A phenylalanine near the C-terminus of a Caenorhabditis PAN-3 domain-containing protein is the most distinctive residue of the site targeted here by a nanobody (VHH). None of the binders described has been made or assayed, and all structures and binding effects are computed.

Target sequence: MYRAAGLVALLALSVHAVLEDSSNTAFQLGANATIGLPVSANYRREIRTCTTTCNYDEQLYRVCNGKNKKTCGYWESVKTKKKVASGKTTYNKNKKALIIKNMKESDFGKYMTGNKKTSRYVEQIVSFGK

Starting nanobody: QVQLVESGGGLVQAGGSLRLSCAASGSIGSILQMGWYRQAPGKERELVAAISNSGRIKYADSVKGRFTISRDNAKNTVYLQMNSLKPEDTAVYYCNFITWSAGGDANEYDAYWGKGTPVTVSS

Computed backbone of the complex, before any changes:
Amino acid sequence: MYRAAGLVALLALSVHAVLEDSSNTAFQLGANATIGLPVSANYRREIRTCTTTCNYDEQLYRVCNGKNKKTCGYWESVKTKKKVASGKTTYNKNKKALIIKNMKESDFGKYMTGNKKTSRYVEQIVSFGK
Amino acid sequence: QVQLVESGGGLVQAGGSLRLSCAASGSIGSILQMGWYRQAPGKERELVAAISNSGRIKYADSVKGRFTISRDNAKNTVYLQMNSLKPEDTAVYYCNFITWSAGGDANEYDAYWGKGTPVTVSS
Repeated sequence: MYRAAGLVALLALSVHAVLEDSSNTAFQLGANATIGLPVSANYRREIRTCTTTCNYDEQLYRVCNGKNKKTCGYWESVKTKKKVASGKTTYNKNKKALIIKNMKESDFGKYMTGNKKTSRYVEQIVSFGK
Repeated sequence: QVQLVESGGGLVQAGGSLRLSCAASGSIGSILQMGWYRQAPGKERELVAAISNSGRIKYADSVKGRFTISRDNAKNTVYLQMNSLKPEDTAVYYCNFITWSAGGDANEYDAYWGKGTPVTVSS
């Protein structure tokens, strides 16, 4: 039995007080999300993608700085290098947050600074229907 | 600092019952919903049951009719009564609370997870 390592592996989507404290936030599908992260040139996220099976996809967002217009302002898969579905994403310096409008199912997961030193888990709120 | 503490897991024979509890320690904000998830080895974490602040309930199809979620709002506690247990129910069970963020906008929420309680159902 691996106490810390096993618990971390089993709780990949959770913050655990024993190892490292990170905040978890949640939003409804279709809501505008405000995800607090420090200023960074790039952001990363780990998104679960499911077809027949589920896999985690690491994705990259480059903040537009005036010199990178062709490669900034969208999420792309690190593995495939293709743009991925997402709500419109911007970084708001005054709020120190990523803003994602109209959250899609593909927008829920772990968000990080480009160096991965700061992370936030973004959960989907359970819908009860009607 | 808020912590969620699960209890009630363990080893049980198929056909048996267990009752899981999860209580929030510390000052937790207004609760929007509480839920139970599970993760079996080699599988993705999945929703088992959730209950809203207004009392609406959702179950996974695989547990419907066998499991019952309930809550005690005065104690900030959620329960999962698990009856007619099957080997397929073997997993680590996690509780989850969603609350309104105290200092955030109306559409900002915090999510809390427990450390998990193992359940093993033997045949």

Numbering is sequential along each chain and follows no antibody scheme. In the starting model, that phenylalanine, target Phe128, is surrounded by binder Gln33 of CDR1 and Ala50, Ser52, Arg56 and Lys58 of CDR2. Nearby, target Val126 meets binder Gln33, Leu47 and Ala50, while target Ile125 meets binder Leu32, Ile98 and Tyr109. The CDR3 backbone pairs with the target strand at Asn24 and Ala26. From the framework, Glu44 forms a salt bridge with target Arg48, and Trp113 hydrogen-bonds to target Glu123. Each variant is built on, and compared with, the best design so far, called the working design.

A111L alters a CDR3 alanine that rests against target Asn24 and shares a backbone hydrogen bond with it. The substitution is predicted to destabilize the complex severely and is dropped. No reliable binding mode emerges, possibly because leucine is too bulky where the two backbones run so close.

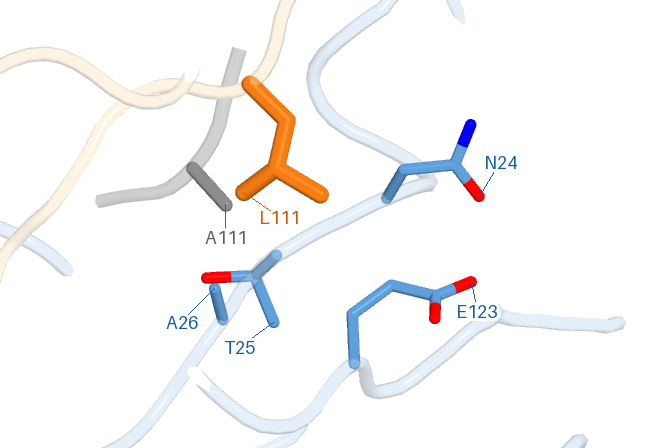
A111L beside target Asn24, Thr25, Ala26 and Glu123, with the old side chain in gray, the new one in orange and target residues in blue. Throughout, dashed lines are the polar contacts of just the one model drawn; the description keeps to bonds found in a majority of the models.

A50D+R56M changes two CDR2 residues: Ala50 lies against target Val126 and Phe128, while Arg56 contacts Phe128 and hydrogen-bonds to the target backbone from Phe128 to Lys130. Predicted affinity decreases sharply, and the starting design stays. The variant cannot be placed with confidence. Burying a carboxylate against nonpolar side chains is a plausible cost, although the two effects are not separated.

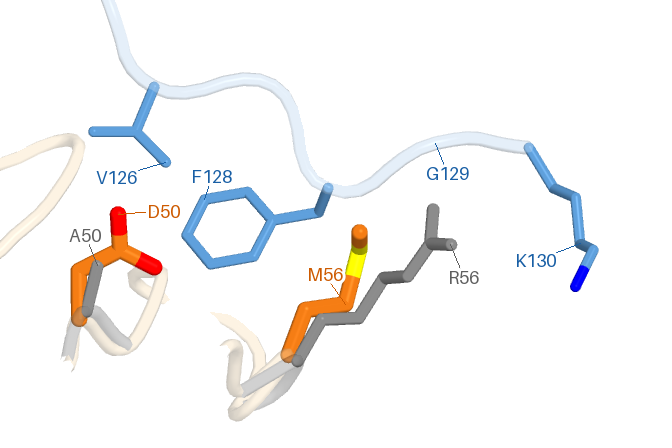
A50D+R56M overlaid on the earlier pose, with target Val126, Phe128, Gly129 and Lys130.

In L32T+N107D+D110E, the CDR1 leucine contacts target Ile125, whereas in CDR3 Asn107 only grazes target Phe27, and Asp110 target Asn24 and Thr25. Predicted affinity is essentially unchanged, and the variant is not adopted. The binder shifts, Thr32 holds no stable contact, and Gln33 loses its packing against target Val126. Asp107 and Glu110 remain peripheral, which may explain why they are tolerated.

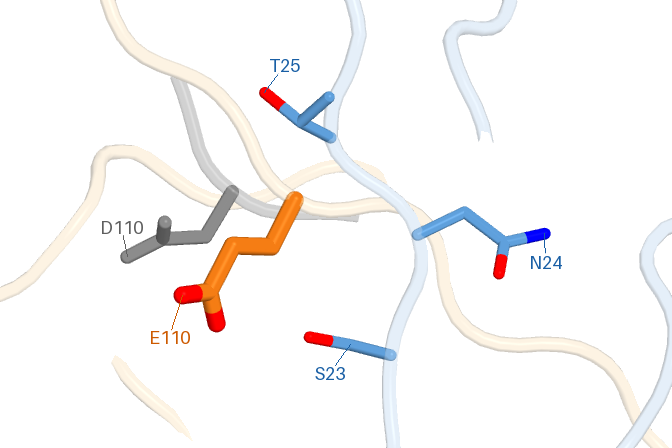
D110E near target Ser23, Asn24 and Thr25.

R56Y+K58R+D105F replaces Arg56 and Lys58, which both flank target Phe128 and bond to the nearby backbone, Lys58 at Ser127. It also replaces CDR3 Asp105, which brushes target Lys95. The variant greatly underperforms in silico and is discarded. With no dependable structure, disrupted bonding to the target's C-terminal backbone is only a possible cause.

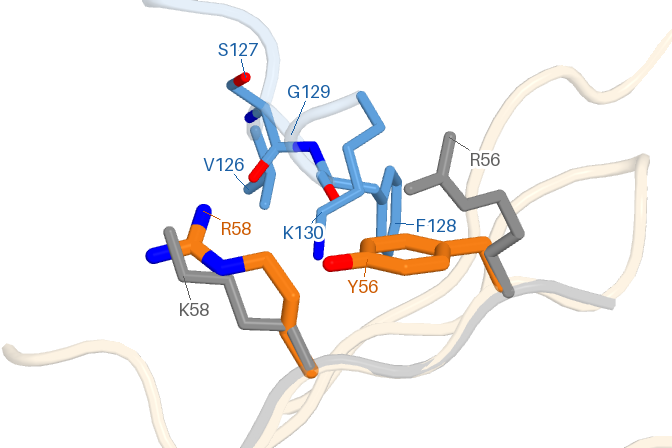
R56Y+K58R superimposed on the earlier pose, with target Val126 through Lys130.

A50H+I98V alters the alanine facing target Val126 and Phe128 and shortens a CDR3 isoleucine that touches target Ala26 and Ile125. The pair is expected to reduce affinity strongly and is not kept. No clear pose results. Histidine may crowd the space that alanine fits, or valine may leave a gap.

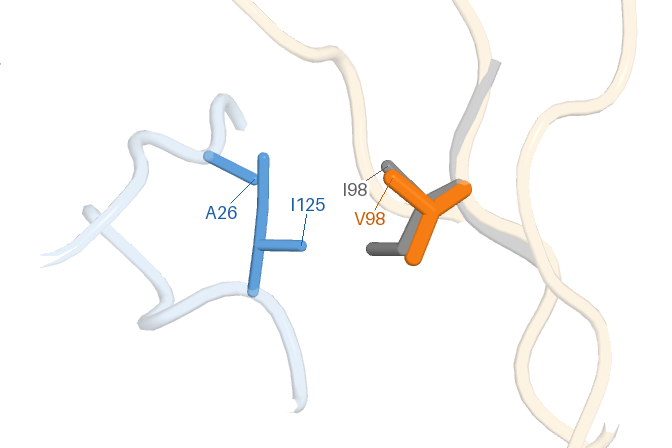
I98V overlaid on the earlier pose, with target Ala26 and Ile125.

I57T affects a CDR2 residue in only marginal contact with target Phe128. It is predicted to stabilize the complex and enters the working design. The binder shifts, but Thr57 is just as marginal, so the contacts do not explain the gain.

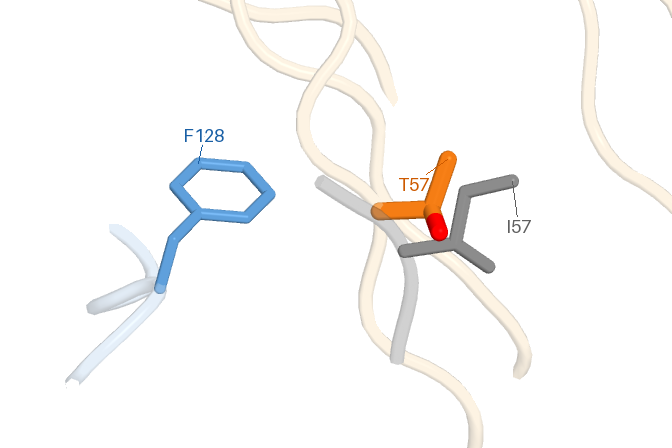
I57T next to target Phe128.

Q33M+T57M+K58Y replaces the new threonine and two residues that lie against target Phe128: Gln33, bonded to the backbone of target Val126, and Lys58, bonded to that of Ser127. Predicted affinity decreases steeply, leaving the working design as it was. The model finds no trustworthy arrangement. Methionine cannot reproduce the glutamine's hydrogen bond and tyrosine is a poor mimic of lysine, so lost backbone recognition is a reasonable inference.

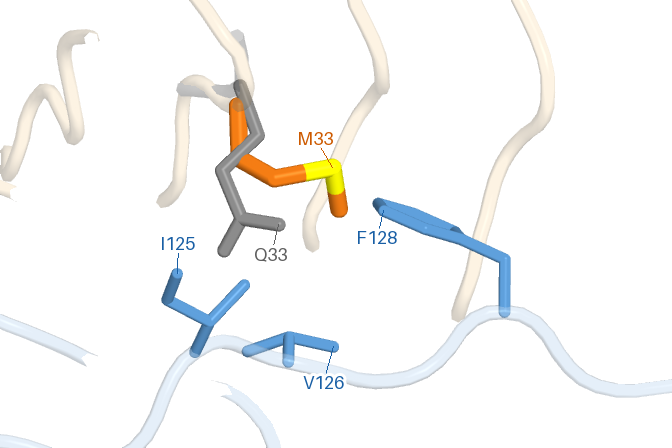
Q33M placed on the earlier pose, with target Ile125, Val126 and Phe128.

L32Y+E108M exchanges the leucine on target Ile125 and a CDR3 glutamate that scarcely reaches target Thr34. The variant outperforms in silico, and both substitutions are carried forward. In a shifted pose, Tyr32 retains the Ile125 contact and adds a hydrogen bond to target Gln28, while Met108 settles against target Phe27 and Thr34. A flexible nonpolar chain probably suits that aromatic patch better than a carboxylate, but either substitution could account for the gain.

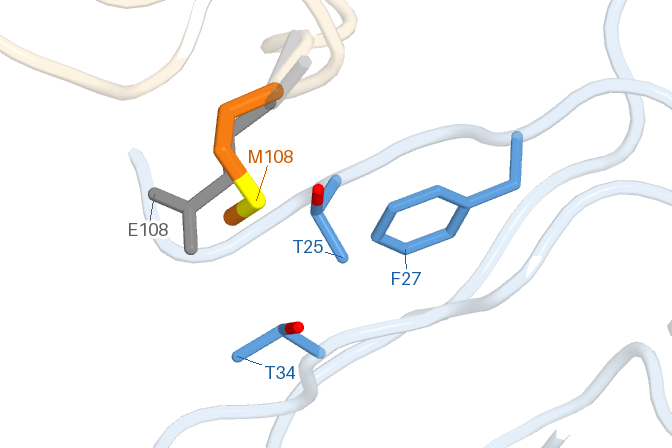
E108M with target Thr25, Phe27 and Thr34.

K58L removes the lysine that lies along target Phe128 and bonds to the Ser127 backbone. It is predicted to destabilize the complex greatly and is rejected. The binder adopts a different pose, with Leu58 against target Gln28 and Ile125. This suggests that lysine's reach and amino group help to position CDR2, and that hydrophobicity alone is insufficient.

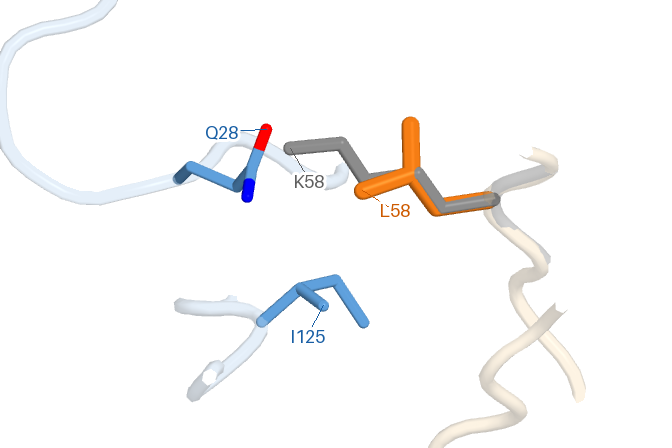
K58L with target Gln28 and Ile125, the old binder overlaid on the new pose.

Y112F deletes the hydroxyl of a CDR3 tyrosine that rests on target Ser22. The variant performs about equally in silico, and Tyr112 stays. The pose shifts and Phe112 makes no persistent target contact, so the hydroxyl appears to contribute little.

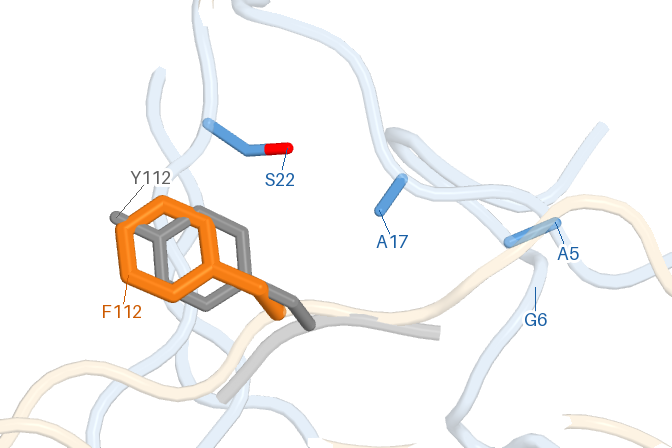
Y112F with target Ala5, Gly6, Ala17 and Ser22.

T57I+M108T restores isoleucine at the edge of target Phe128 and replaces the methionine lying on target Phe27 and Thr34. It is expected to reduce affinity and is set aside. The binder shifts, Ile57 remains marginal, and Thr108 only skims Phe27. Both the reversal of a favorable substitution and the shorter reach of threonine may contribute.

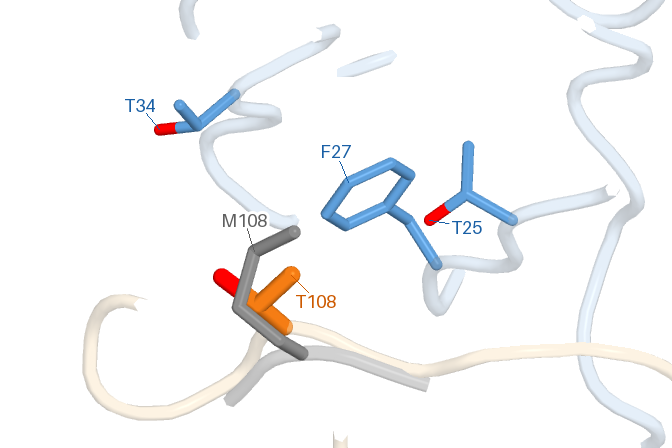
M108T with target Thr25, Phe27 and Thr34.

D110Y puts an aromatic ring where aspartate lightly touches target Asn24 and Thr25. Predicted affinity stays about level, and Asp110 is retained. Tyr110 leans on Thr25, but the backbone hydrogen bond between binder Tyr109 and that residue disappears, so gain and loss may cancel.

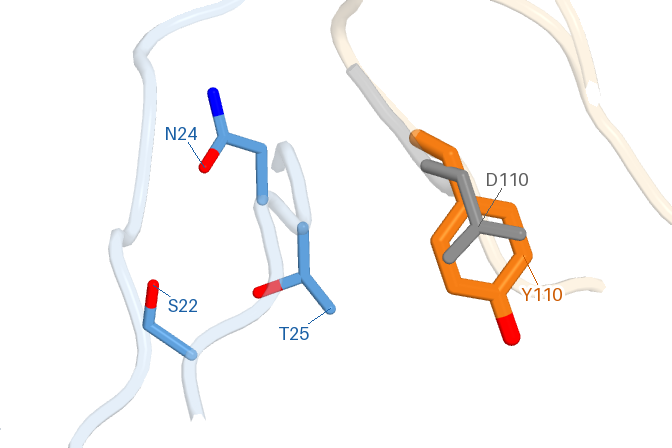
D110Y beside target Ser22, Asn24 and Thr25.

Q33I changes only the glutamine that contacts target Val126 and Phe128 and bonds to the Val126 backbone. The variant underperforms in silico by a wide margin and is discarded. No well-defined complex is obtained. Despite its nonpolar neighbors, this position seems to need the amide, although isoleucine's branched shape may also fit poorly.

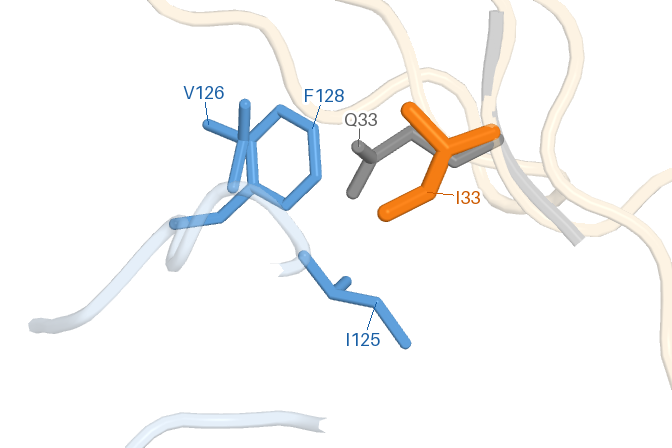
Q33I superimposed on the earlier pose, with target Ile125, Val126 and Phe128.

Y112N swaps the tyrosine on target Ser22 for a small polar residue. It is expected to reduce affinity drastically, and the working design is unchanged. The binder's placement becomes uncertain. Because phenylalanine is tolerated here without a lasting target contact, the ring may serve mainly to support the shape of CDR3.

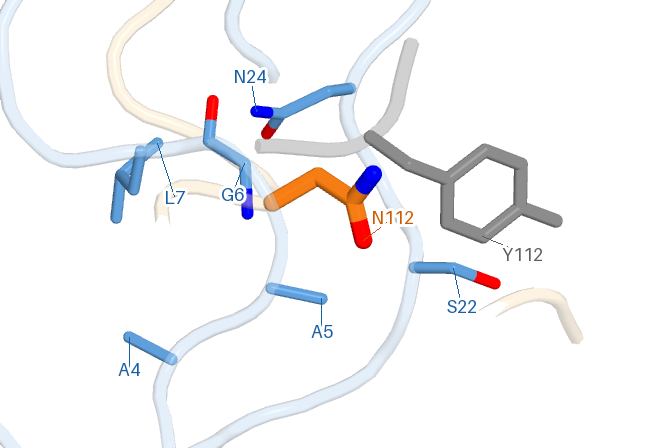
Y112N overlaid on the earlier pose, with target Ala4 through Leu7, Ser22 and Asn24.

S30R+R56S+A111S spans all three CDRs. Ser30 has no stable target contact, Arg56 touches target Phe128 and now bonds to the backbone of Phe128 and Gly129, and Ala111 sits against target Asn24 and Glu123. Predicted affinity increases, and the variant becomes the working design. Ser111 keeps the packing and backbone bond with Asn24 and adds a hydrogen bond to Glu123. Ser56 still touches Phe128 without the backbone bonds, and Arg30 remains unengaged. Elsewhere, binder Asp105 gains a salt bridge with target Lys95, and binder Ile98 loses contact with target Ala26. A small hydroxyl donor plausibly suits the tight space beside Glu123, but no single substitution can be credited.

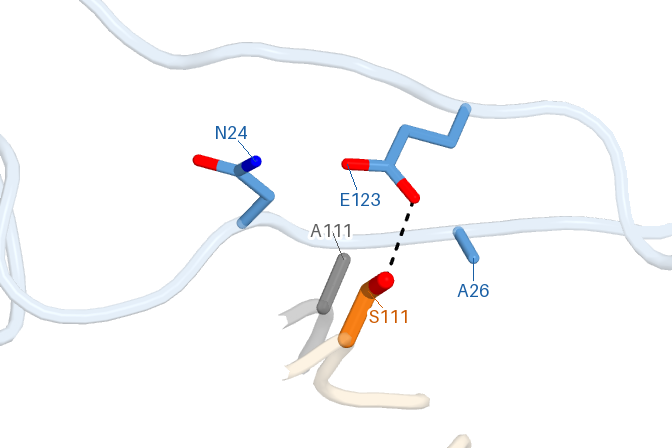
A111S with target Asn24, Ala26 and Glu123.

Y32K+S52L replaces the tyrosine that engages target Gln28 and Ile125 and the CDR2 serine beside target Phe128. The pair is predicted to destabilize the complex strongly and is dropped. Lys32 and Leu52 still touch Ile125 and Phe128, respectively, but the Gln28 bond is gone, and in the shifted pose binder Gln33 loses its hold on target Val126 and Phe128. The larger leucine may push this segment away from the glutamine, though the lysine could share responsibility.

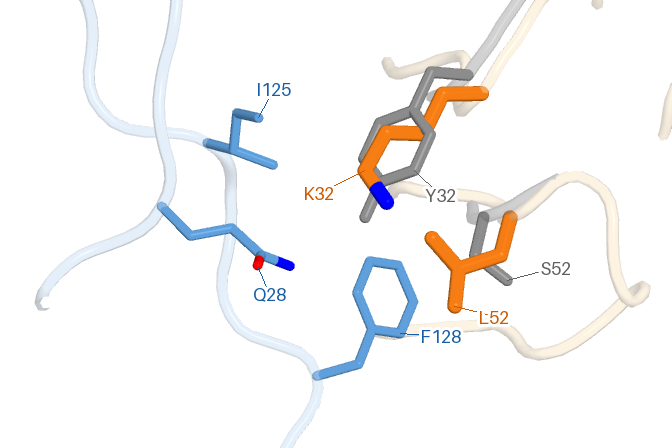
Y32K+S52L with target Gln28, Ile125 and Phe128.

D105G+D110I+S111R alters three CDR3 residues: Asp105, paired with target Lys95; Asp110, at the fringe of target Ser23 to Thr25; and Ser111, bonded to target Asn24 and Glu123. Predicted affinity decreases greatly, and none is retained. No reliable pose is found. Crowding by Arg111 would agree with the result for leucine there, but loss of the salt bridge or a more flexible loop could also matter.

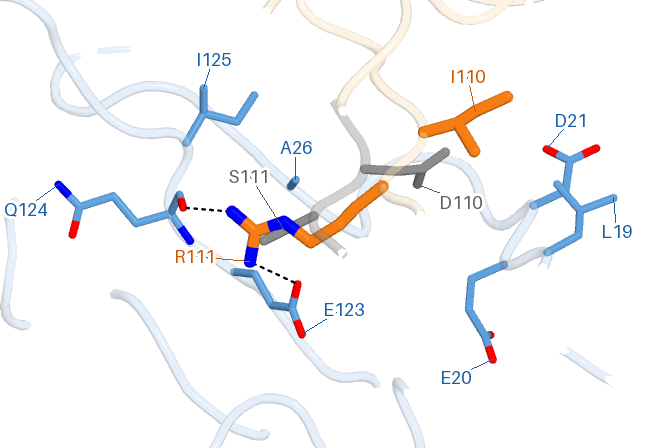
D110I+S111R with target Leu19 through Asp21, Ala26 and Glu123 through Ile125.

The best design overall is therefore S30R+L32Y+R56S+I57T+E108M+A111S. It far outperforms the starting nanobody in silico, and its interface is modelled with confidence.

Final nanobody: QVQLVESGGGLVQAGGSLRLSCAASGSIGRIYQMGWYRQAPGKERELVAAISNSGSTKYADSVKGRFTISRDNAKNTVYLQMNSLKPEDTAVYYCNFITWSAGGDANMYDSYWGKGTPVTVSS

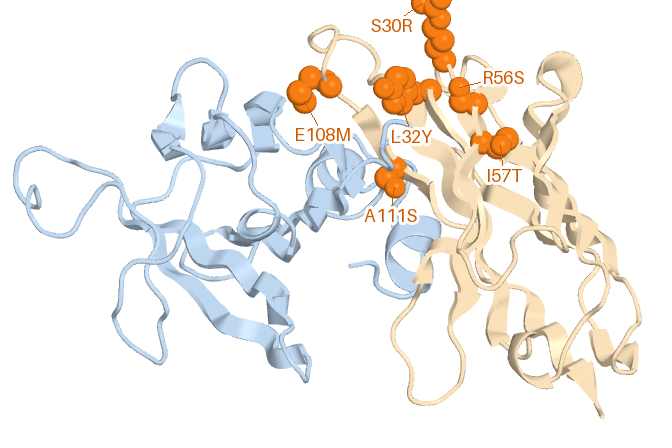
The whole final complex, with the target in pale blue, the binder in pale orange and side chains that differ from the start as orange spheres.

The predictions favor a binder that holds both the side chains and the backbone of target Ile125 to Phe128. Binder Gln33 and Lys58 combine packing with hydrogen bonds to that backbone, and an aliphatic replacement at either is highly unfavorable. Small residues at binder positions 50, 52 and 56 complete the surroundings of target Phe128, with threonine preferred to isoleucine at 57. Binder Leu47 meets target Val126, while Tyr32, Ile98 and Tyr109 cover target Ile125, with Tyr32 also reaching target Gln28.

Along target Asn24 to Phe27, the models favor CDR3 backbone pairing through Tyr109 and a small residue at 111, where serine can also bond to target Glu123. The favored design has methionine at 108 against target Phe27 and Thr34, and an aromatic ring at 112. Binder Glu44, Asp105 and Trp113 supply polar contacts to target Arg48, Lys95 and Glu123, respectively, although none is varied alone. Binder position 110 is comparatively permissive. The predictions argue against bulk at 111, loss of the ring at 112 and removal of the donors at 33 and 58. Large or charged residues at 50 and bulk at 52 also appear unfavorable, though that evidence comes only from combined substitutions.